# Side-chain replacements in a nanobody designed against a Bacteroidia polyketide cyclase/dehydrase

Target sequence: MTTYESDIKTISSNEEVVFGILSDLNNLKKIQEQNPPTDKVKDLEFDTDSCKFVVEGFGKIGFKIIEREPNKTIKFESENAPVNVNVWIQLKQIEENKTAMKLTVKADLPAMIKMMVDKKLKEGVNMVADLLAKGLNK

Starting nanobody (VHH) sequence: QVQLVESGGGLVQAGGSLRLSCVVSGSTFSRSLIGWYRQAPGKQRELVAAILDDGSTNYVDSVKGRFTISKDNAKKTVYLQMNSLKPEDTADYFCNLQPRKNWNYEVWGQGTQVTVSS

Structure prediction before any mutation:
């Protein structure tokens, strides 16, 4: 089992507001439109519980929310990925209008895949967390 | 069924070279990730080099610049060219195959011994 964590990001809103926005993935569409995807990720689709996209060489992959722990955690599970991937968004209110956020990714990566993607996944998880935090701080 | 057969191991003096071969039969060779692993006595098996179905390659730091992985799609064969061999490279070398779209499936070869004398 391989784990990748983002740095902790600070959002200038209380955890209920942050959770409410992140708990409906249609809200992430607005954040994504302000930060266009790379050429390697295409055809982003969102609904309340899921997102789907096309990755060159791997086809259509998705993530679906499978758990919502109010104001604390949103858990995702992959769809159509070559291995099962879980993602967590974890929130902790640290002041009245200040929430800490961290993303965690877990997957059982074979050694060959881990050697190829390890740096990219660590950097990618943190980049997504940055984008979410920026969008949530507007 | 998929089978992998390694060959090319042997005894060589430090500084020498060997070329390992891994012949793949009965499968989707061109749509698979193929890698070389090694296991020294008393140690865990470790990845050495990998080649993707698109031809891209990756190596562990300890062999970069000395080892080269390559493939011949027509012969369904993957090679590991090992140059500037060191006693620390002494191990059983194994070929591994994993389909690009299903990483829970893998096939191992039987291995080929490489011994590097000082």

The site on the target, a polyketide cyclase/dehydrase from Bacteroidia, was largely hydrophobic. It comprised helical residues Ala111, Met112, Ile113, Met115, Met116 and Val117, strand residue Phe58, and loop residues Gly57, Pro82, Val83, Leu109 and Pro110. Residues were numbered sequentially along each chain, without an antibody numbering scheme.

All structures and changes in binding were computed, not measured. Each variant was made from and compared with the template, the best design up to that point.

## L33V

Binder Leu33, in CDR1, lay against target Met112 and Ile113. With L33V in place, the binder was predicted to outperform the starting design, and it became the template. Valine kept both contacts. Elsewhere, binder Ala50 reached target Met116, while binder Asn58 and Arg100 formed hydrogen bonds to the backbone of target Met115 and Gly57, respectively. The shorter side chain may have let the surfaces settle closer together.

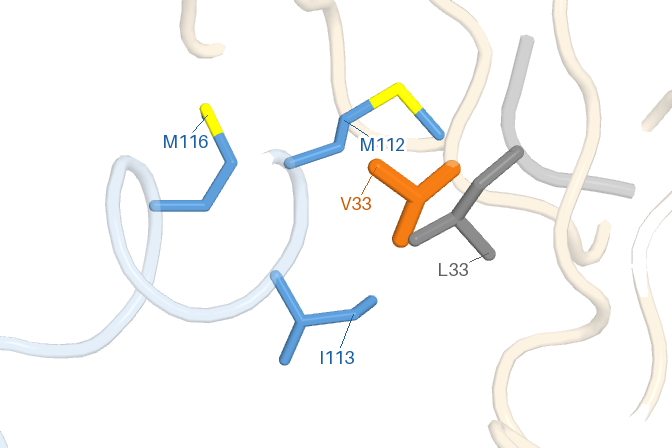
L33V beside target Met112, Ile113 and Met116, with the old side chain gray, the new one orange and target residues blue. These views use one predicted model apiece and draw its polar contacts as dashes; the text follows the consensus of the predictions, so the two can differ.

## K101R/W103F

In CDR3, binder Lys101 touched target Phe58. Trp103 contacted target Phe58, Pro82, Val83, Leu109, Pro110 and Ile113, and shared a backbone-to-backbone hydrogen bond with Pro82. Following K101R/W103F, the binder was predicted to bind about as strongly as before, and the template was retained. Arg101 only grazed target Phe58, Gly59 and Pro82, but Phe103 preserved all of tryptophan's contacts, suggesting that a smaller aromatic ring could serve in this context.

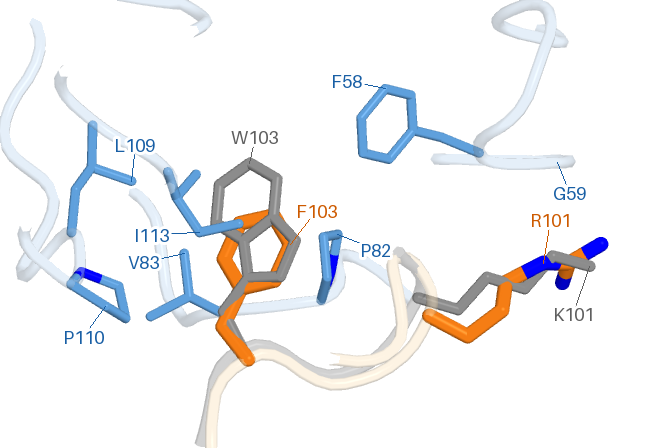
K101R/W103F with target Phe58, Gly59, Pro82, Val83, Leu109, Pro110 and Ile113.

## W103F

Binder Trp103, which spanned the target patch from Phe58 to Ile113, was next replaced alone. W103F yielded a binder predicted to grip the target about as firmly as the template, which was unchanged. Phenylalanine lost target Phe58 and Leu109 but kept Pro82, Val83, Pro110, Ile113 and the backbone hydrogen bond, apparently enough in this background.

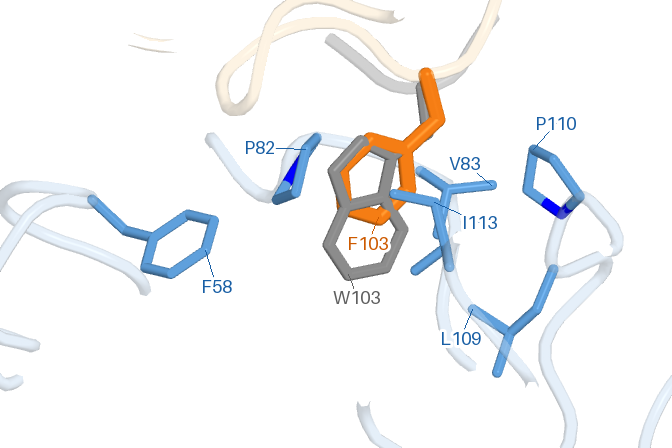
W103F with target Phe58, Pro82, Val83, Leu109, Pro110 and Ile113.

## R100V

Binder Arg100, in CDR3, rested on target Gly57 and Phe58 and hydrogen-bonded to the Gly57 backbone. Introducing R100V left predicted binding essentially intact, and the replacement was not adopted. Valine touched only Phe58. Binder Leu52, Gln98 and Trp103 also lost contact with target Met116, Met112 and Phe58, respectively. Arginine's charge and hydrogen bond therefore seemed dispensable.

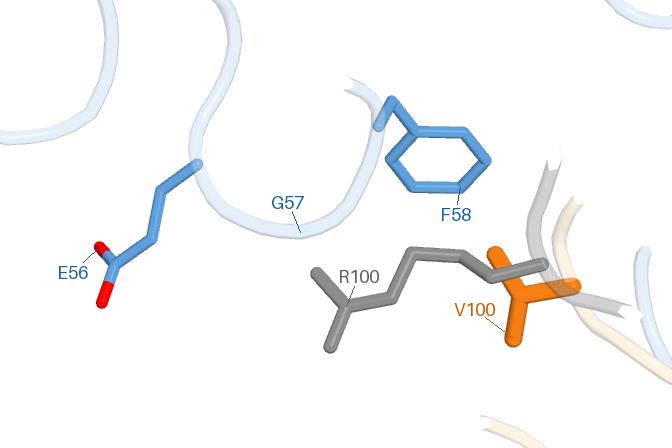
R100V with target Glu56, Gly57 and Phe58.

## G35A

Binder Gly35, in CDR1, made marginal contact with target Met112. For the binder carrying G35A, predicted association was strongly disfavored relative to the template, and the variant was discarded. The complex could not be modelled reliably, so no new contacts were assigned. Glycine has no side chain, and even a methyl group may have taken space needed by Met112.

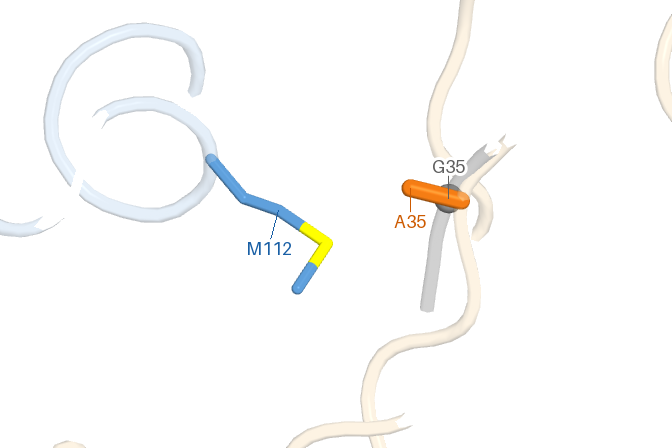
G35A with target Met112.

## Q98I

Binder Gln98, in CDR3, lay against target Pro110 and Met112. For the Q98I variant, the predicted strength of binding grew substantially, and it became the template. Isoleucine kept both partners and added Ile113, probably suiting this nonpolar surface better than a polar amide.

The surrounding contacts shifted too. Binder Val33 reached target Met116, Glu106 reached Pro110, and framework Tyr37 hydrogen-bonded to the Met112 backbone. Binder Ala50 and Trp103 lost target Met116 and Pro110, respectively, and Asn58 lost its hydrogen bond to Met115.

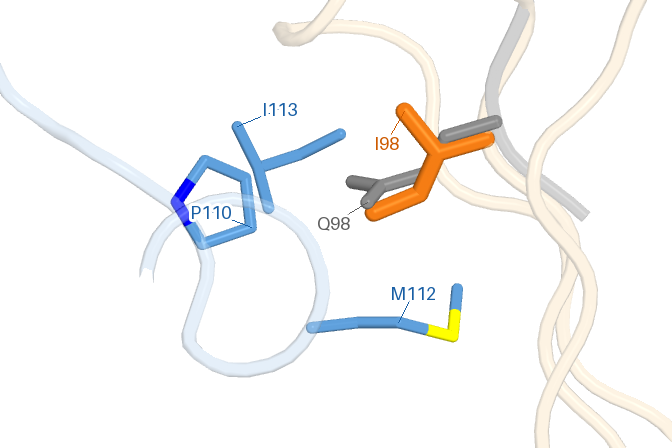
Q98I with target Pro110, Met112 and Ile113.

## W103F

In the template containing Ile98, binder Trp103 contacted target Phe58, Pro82, Val83, Leu109 and Ile113. With W103F in place, the binder was predicted to underperform the template, and tryptophan was kept. Phenylalanine retained the backbone hydrogen bond to Pro82 but exchanged Leu109 for Pro110. Binder Lys101 lost target Phe58, and binder Glu106 lost Pro110. Because the same replacement had been neutral earlier, the value of the larger ring apparently depended on the rest of CDR3.

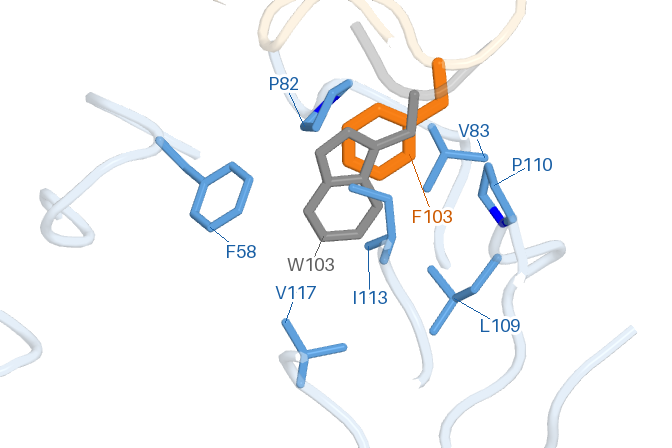
W103F with target Phe58, Pro82, Val83, Leu109, Pro110, Ile113 and Val117.

## L52F

Binder Leu52, in CDR2, touched target Met116. Following L52F, the binder was predicted to bind about as strongly as before, and the template stood. Phenylalanine met the same methionine and gained no other partner, so its added bulk seemed to be accommodated without benefit.

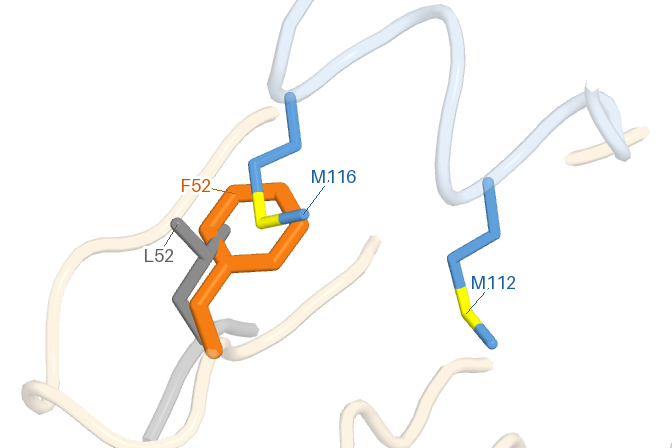
L52F with target Met112 and Met116.

## L52V

The same binder leucine, opposite target Met116, was then shortened. L52V yielded a binder expected to hold the target about as firmly as the template, and it was not carried forward. Valine still reached Met116, suggesting that this contact accepted hydrophobic side chains of quite different sizes.

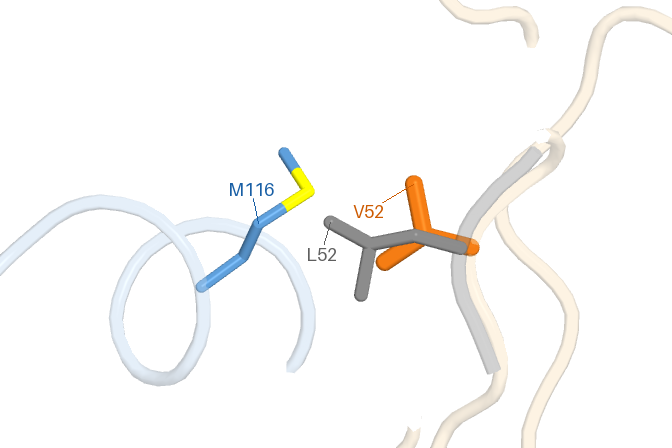
L52V with target Met116.

## Y59F

Binder Tyr59, in CDR2, only brushed target Met115. Introducing Y59F left predicted binding much the same, and tyrosine was retained. Phenylalanine was equally peripheral, so the hydroxyl group probably contributed little to the interface.

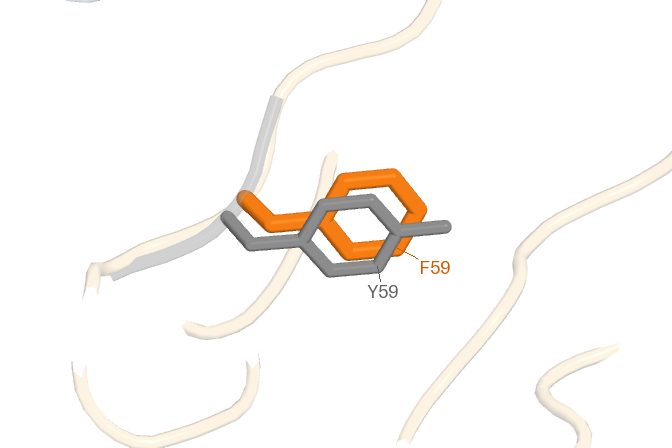
Y59F, with no target residue close enough to be drawn.

## G35S

Binder Gly35, at the margin of target Met112, was replaced with a small polar residue. For the binder carrying G35S, predicted association was heavily disfavored relative to the template, which was kept. As with alanine, no dependable binding arrangement emerged. Both results suggested a lack of room for a side chain, whether polar or not, although an effect on the nanobody's own fold could not be excluded.

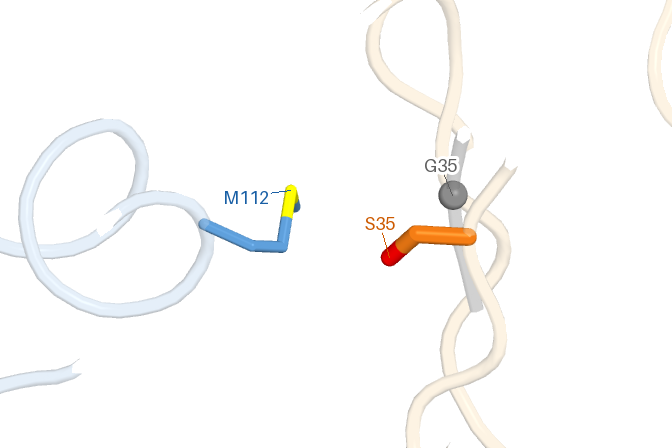
G35S with target Met112.

## I98L

Binder Ile98 contacted target Pro110, Met112 and Ile113. For the I98L variant, the predicted strength of binding fell, and isoleucine was retained. Leucine touched the same residues, and binder Trp103 regained Pro110. However, binder Val33 lost target Met116, Arg100 lost Phe58, and Tyr37 lost its hydrogen bond to Met112. The two isomers are similarly hydrophobic, so isoleucine's branching next to the backbone probably gave the better fit.

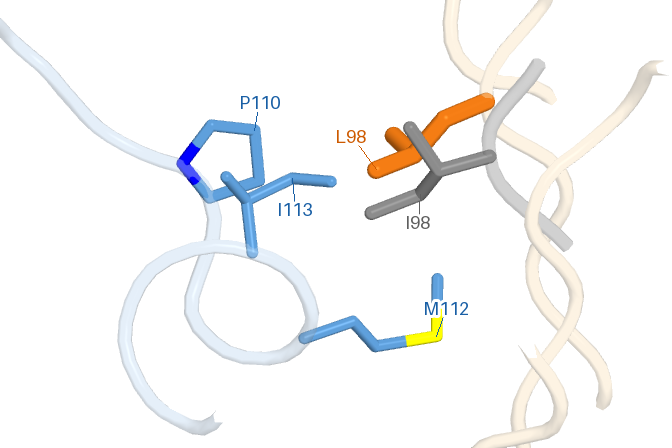
I98L with target Pro110, Met112 and Ile113.

## Y105I/E106Q

In CDR3, binder Tyr105 had no persistent target contact, while Glu106 lay against target Pro110. With Y105I/E106Q in place, the binder was predicted to outperform the template and took its place. Ile105 likewise made no lasting contact and Gln106 still touched Pro110, so the contacts did not explain the gain. Removing a charge beside a nonpolar residue, or altering the loop's conformation, may have helped, but neither replacement was tested alone.

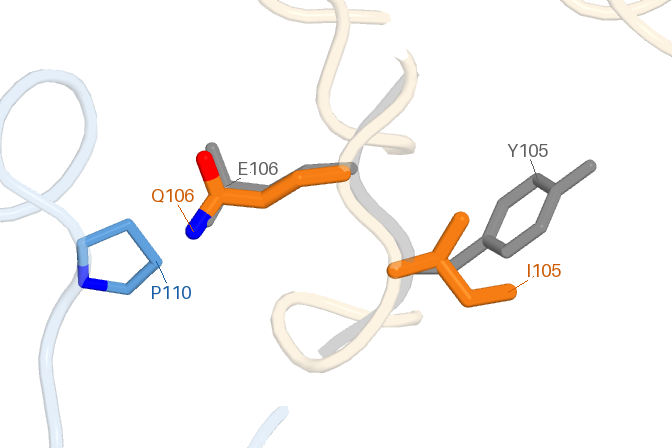
Y105I/E106Q with target Pro110.

## I98L/R100G

Binder Ile98 sat against target Pro110, Met112 and Ile113, and Arg100 against Phe58. Following I98L/R100G, the binder was predicted to bind far more weakly, and the template was unchanged. Leu98 kept isoleucine's partners, whereas Gly100 left Phe58 and merely grazed Pro82. Binder Tyr37 lost target Ala111 and Trp103 lost Leu109, although Asn58 gained Met116. I98L alone had been unfavorable in the previous template. Glycine may have added to that cost by uncovering Phe58 and loosening CDR3, but its effect was not isolated.

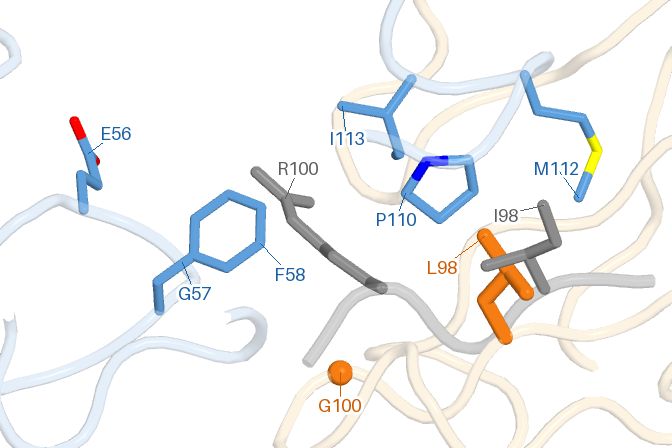
I98L/R100G with target Glu56, Gly57, Phe58, Pro110, Met112 and Ile113.

## A50K/L52Y

In CDR2, binder Ala50 touched target Met112 and Leu52 touched Met116. A50K/L52Y yielded a binder predicted to grip the target much less firmly than the template, and it was set aside. Its position on the target could not be established with confidence. Since position 52 had tolerated an aromatic ring, a long, charged lysine crowding Met112 was the likelier cause, though the pair was not separated.

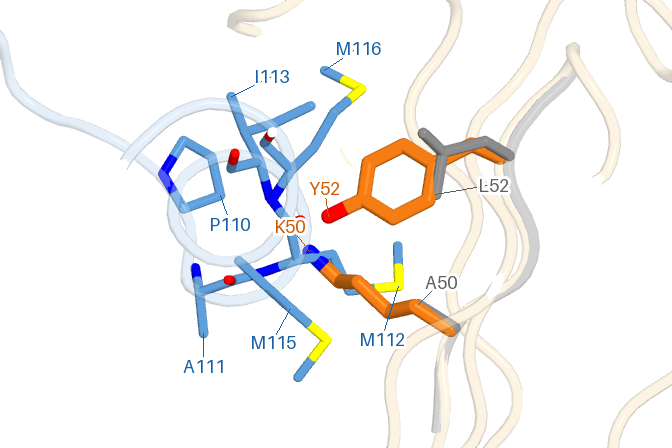
A50K/L52Y laid onto the template's pose, with target Pro110, Ala111, Met112, Ile113, Met115 and Met116.

## W103V

Binder Trp103 covered target Phe58, Pro82, Val83, Leu109, Pro110 and Ile113. Introducing W103V sharply lowered predicted binding, and tryptophan stayed. Valine kept the backbone hydrogen bond to Pro82 but lost Phe58 and Leu109. Phenylalanine had once lost the same partners without penalty, so those losses alone did not explain the result. More likely, valine was too small to fill space that an aromatic ring could occupy.

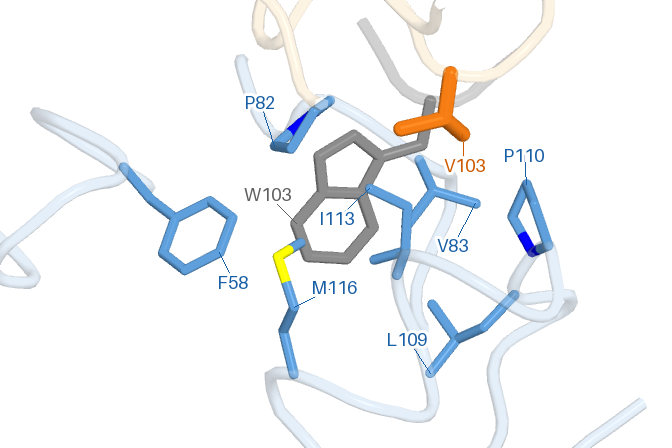
W103V with target Phe58, Pro82, Val83, Leu109, Pro110, Ile113 and Met116.

## I34L

Binder Ile34, in CDR1, had only slight contact with target Met112. For the binder carrying I34L, predicted association was on par with the template, which was retained. Leucine remained marginal, and binder Arg100 gained contact with target Gly57. The side chain probably faced the nanobody core, where a conservative exchange would matter little to the interface.

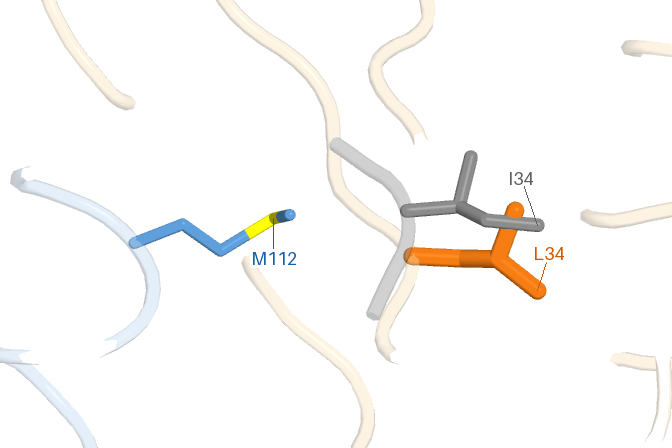
I34L with target Met112.

## Final design and preferences of the site

The best design overall carried L33V/Q98I/Y105I/E106Q. It was predicted to bind far better than the starting nanobody, and its interface was modelled with confidence.

Final sequence: QVQLVESGGGLVQAGGSLRLSCVVSGSTFSRSVIGWYRQAPGKQRELVAAILDDGSTNYVDSVKGRFTISKDNAKKTVYLQMNSLKPEDTADYFCNLIPRKNWNIQVWGQGTQVTVSS

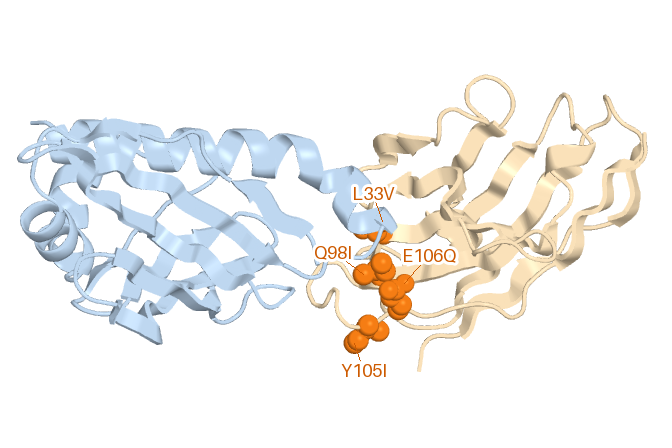
The final complex, with the target pale blue, the binder pale orange and the side chains that differ from the start as orange spheres.

The predictions favored a close, mostly hydrophobic enclosure of target Met112, formed by binder Val33, Tyr37, Leu47, Ala50, Asn96 and Ile98. Binder Tyr37 and Leu47 also met target Ala111, and Leu47 and Asn58 met Met115, although these positions were never varied. Branching next to the backbone suited positions 33 and 98: valine was preferred to leucine at the first, and isoleucine to both glutamine and leucine at the second.

On the neighboring target patch around Pro82, Val83 and Leu109, the predictions favored a large aromatic residue at binder position 103, most consistently tryptophan, alongside a backbone hydrogen bond to Pro82. Binder position 100 accepted arginine or valine against target Phe58, and position 52 accepted valine, leucine or phenylalanine against Met116. Ile105 and Gln106 were favored as a pair.

The changes to avoid, according to the predictions, were adding even a small side chain at binder Gly35, shrinking Trp103 to valine, combining Leu98 with Gly100, and placing lysine and tyrosine together at positions 50 and 52, opposite the target's methionines.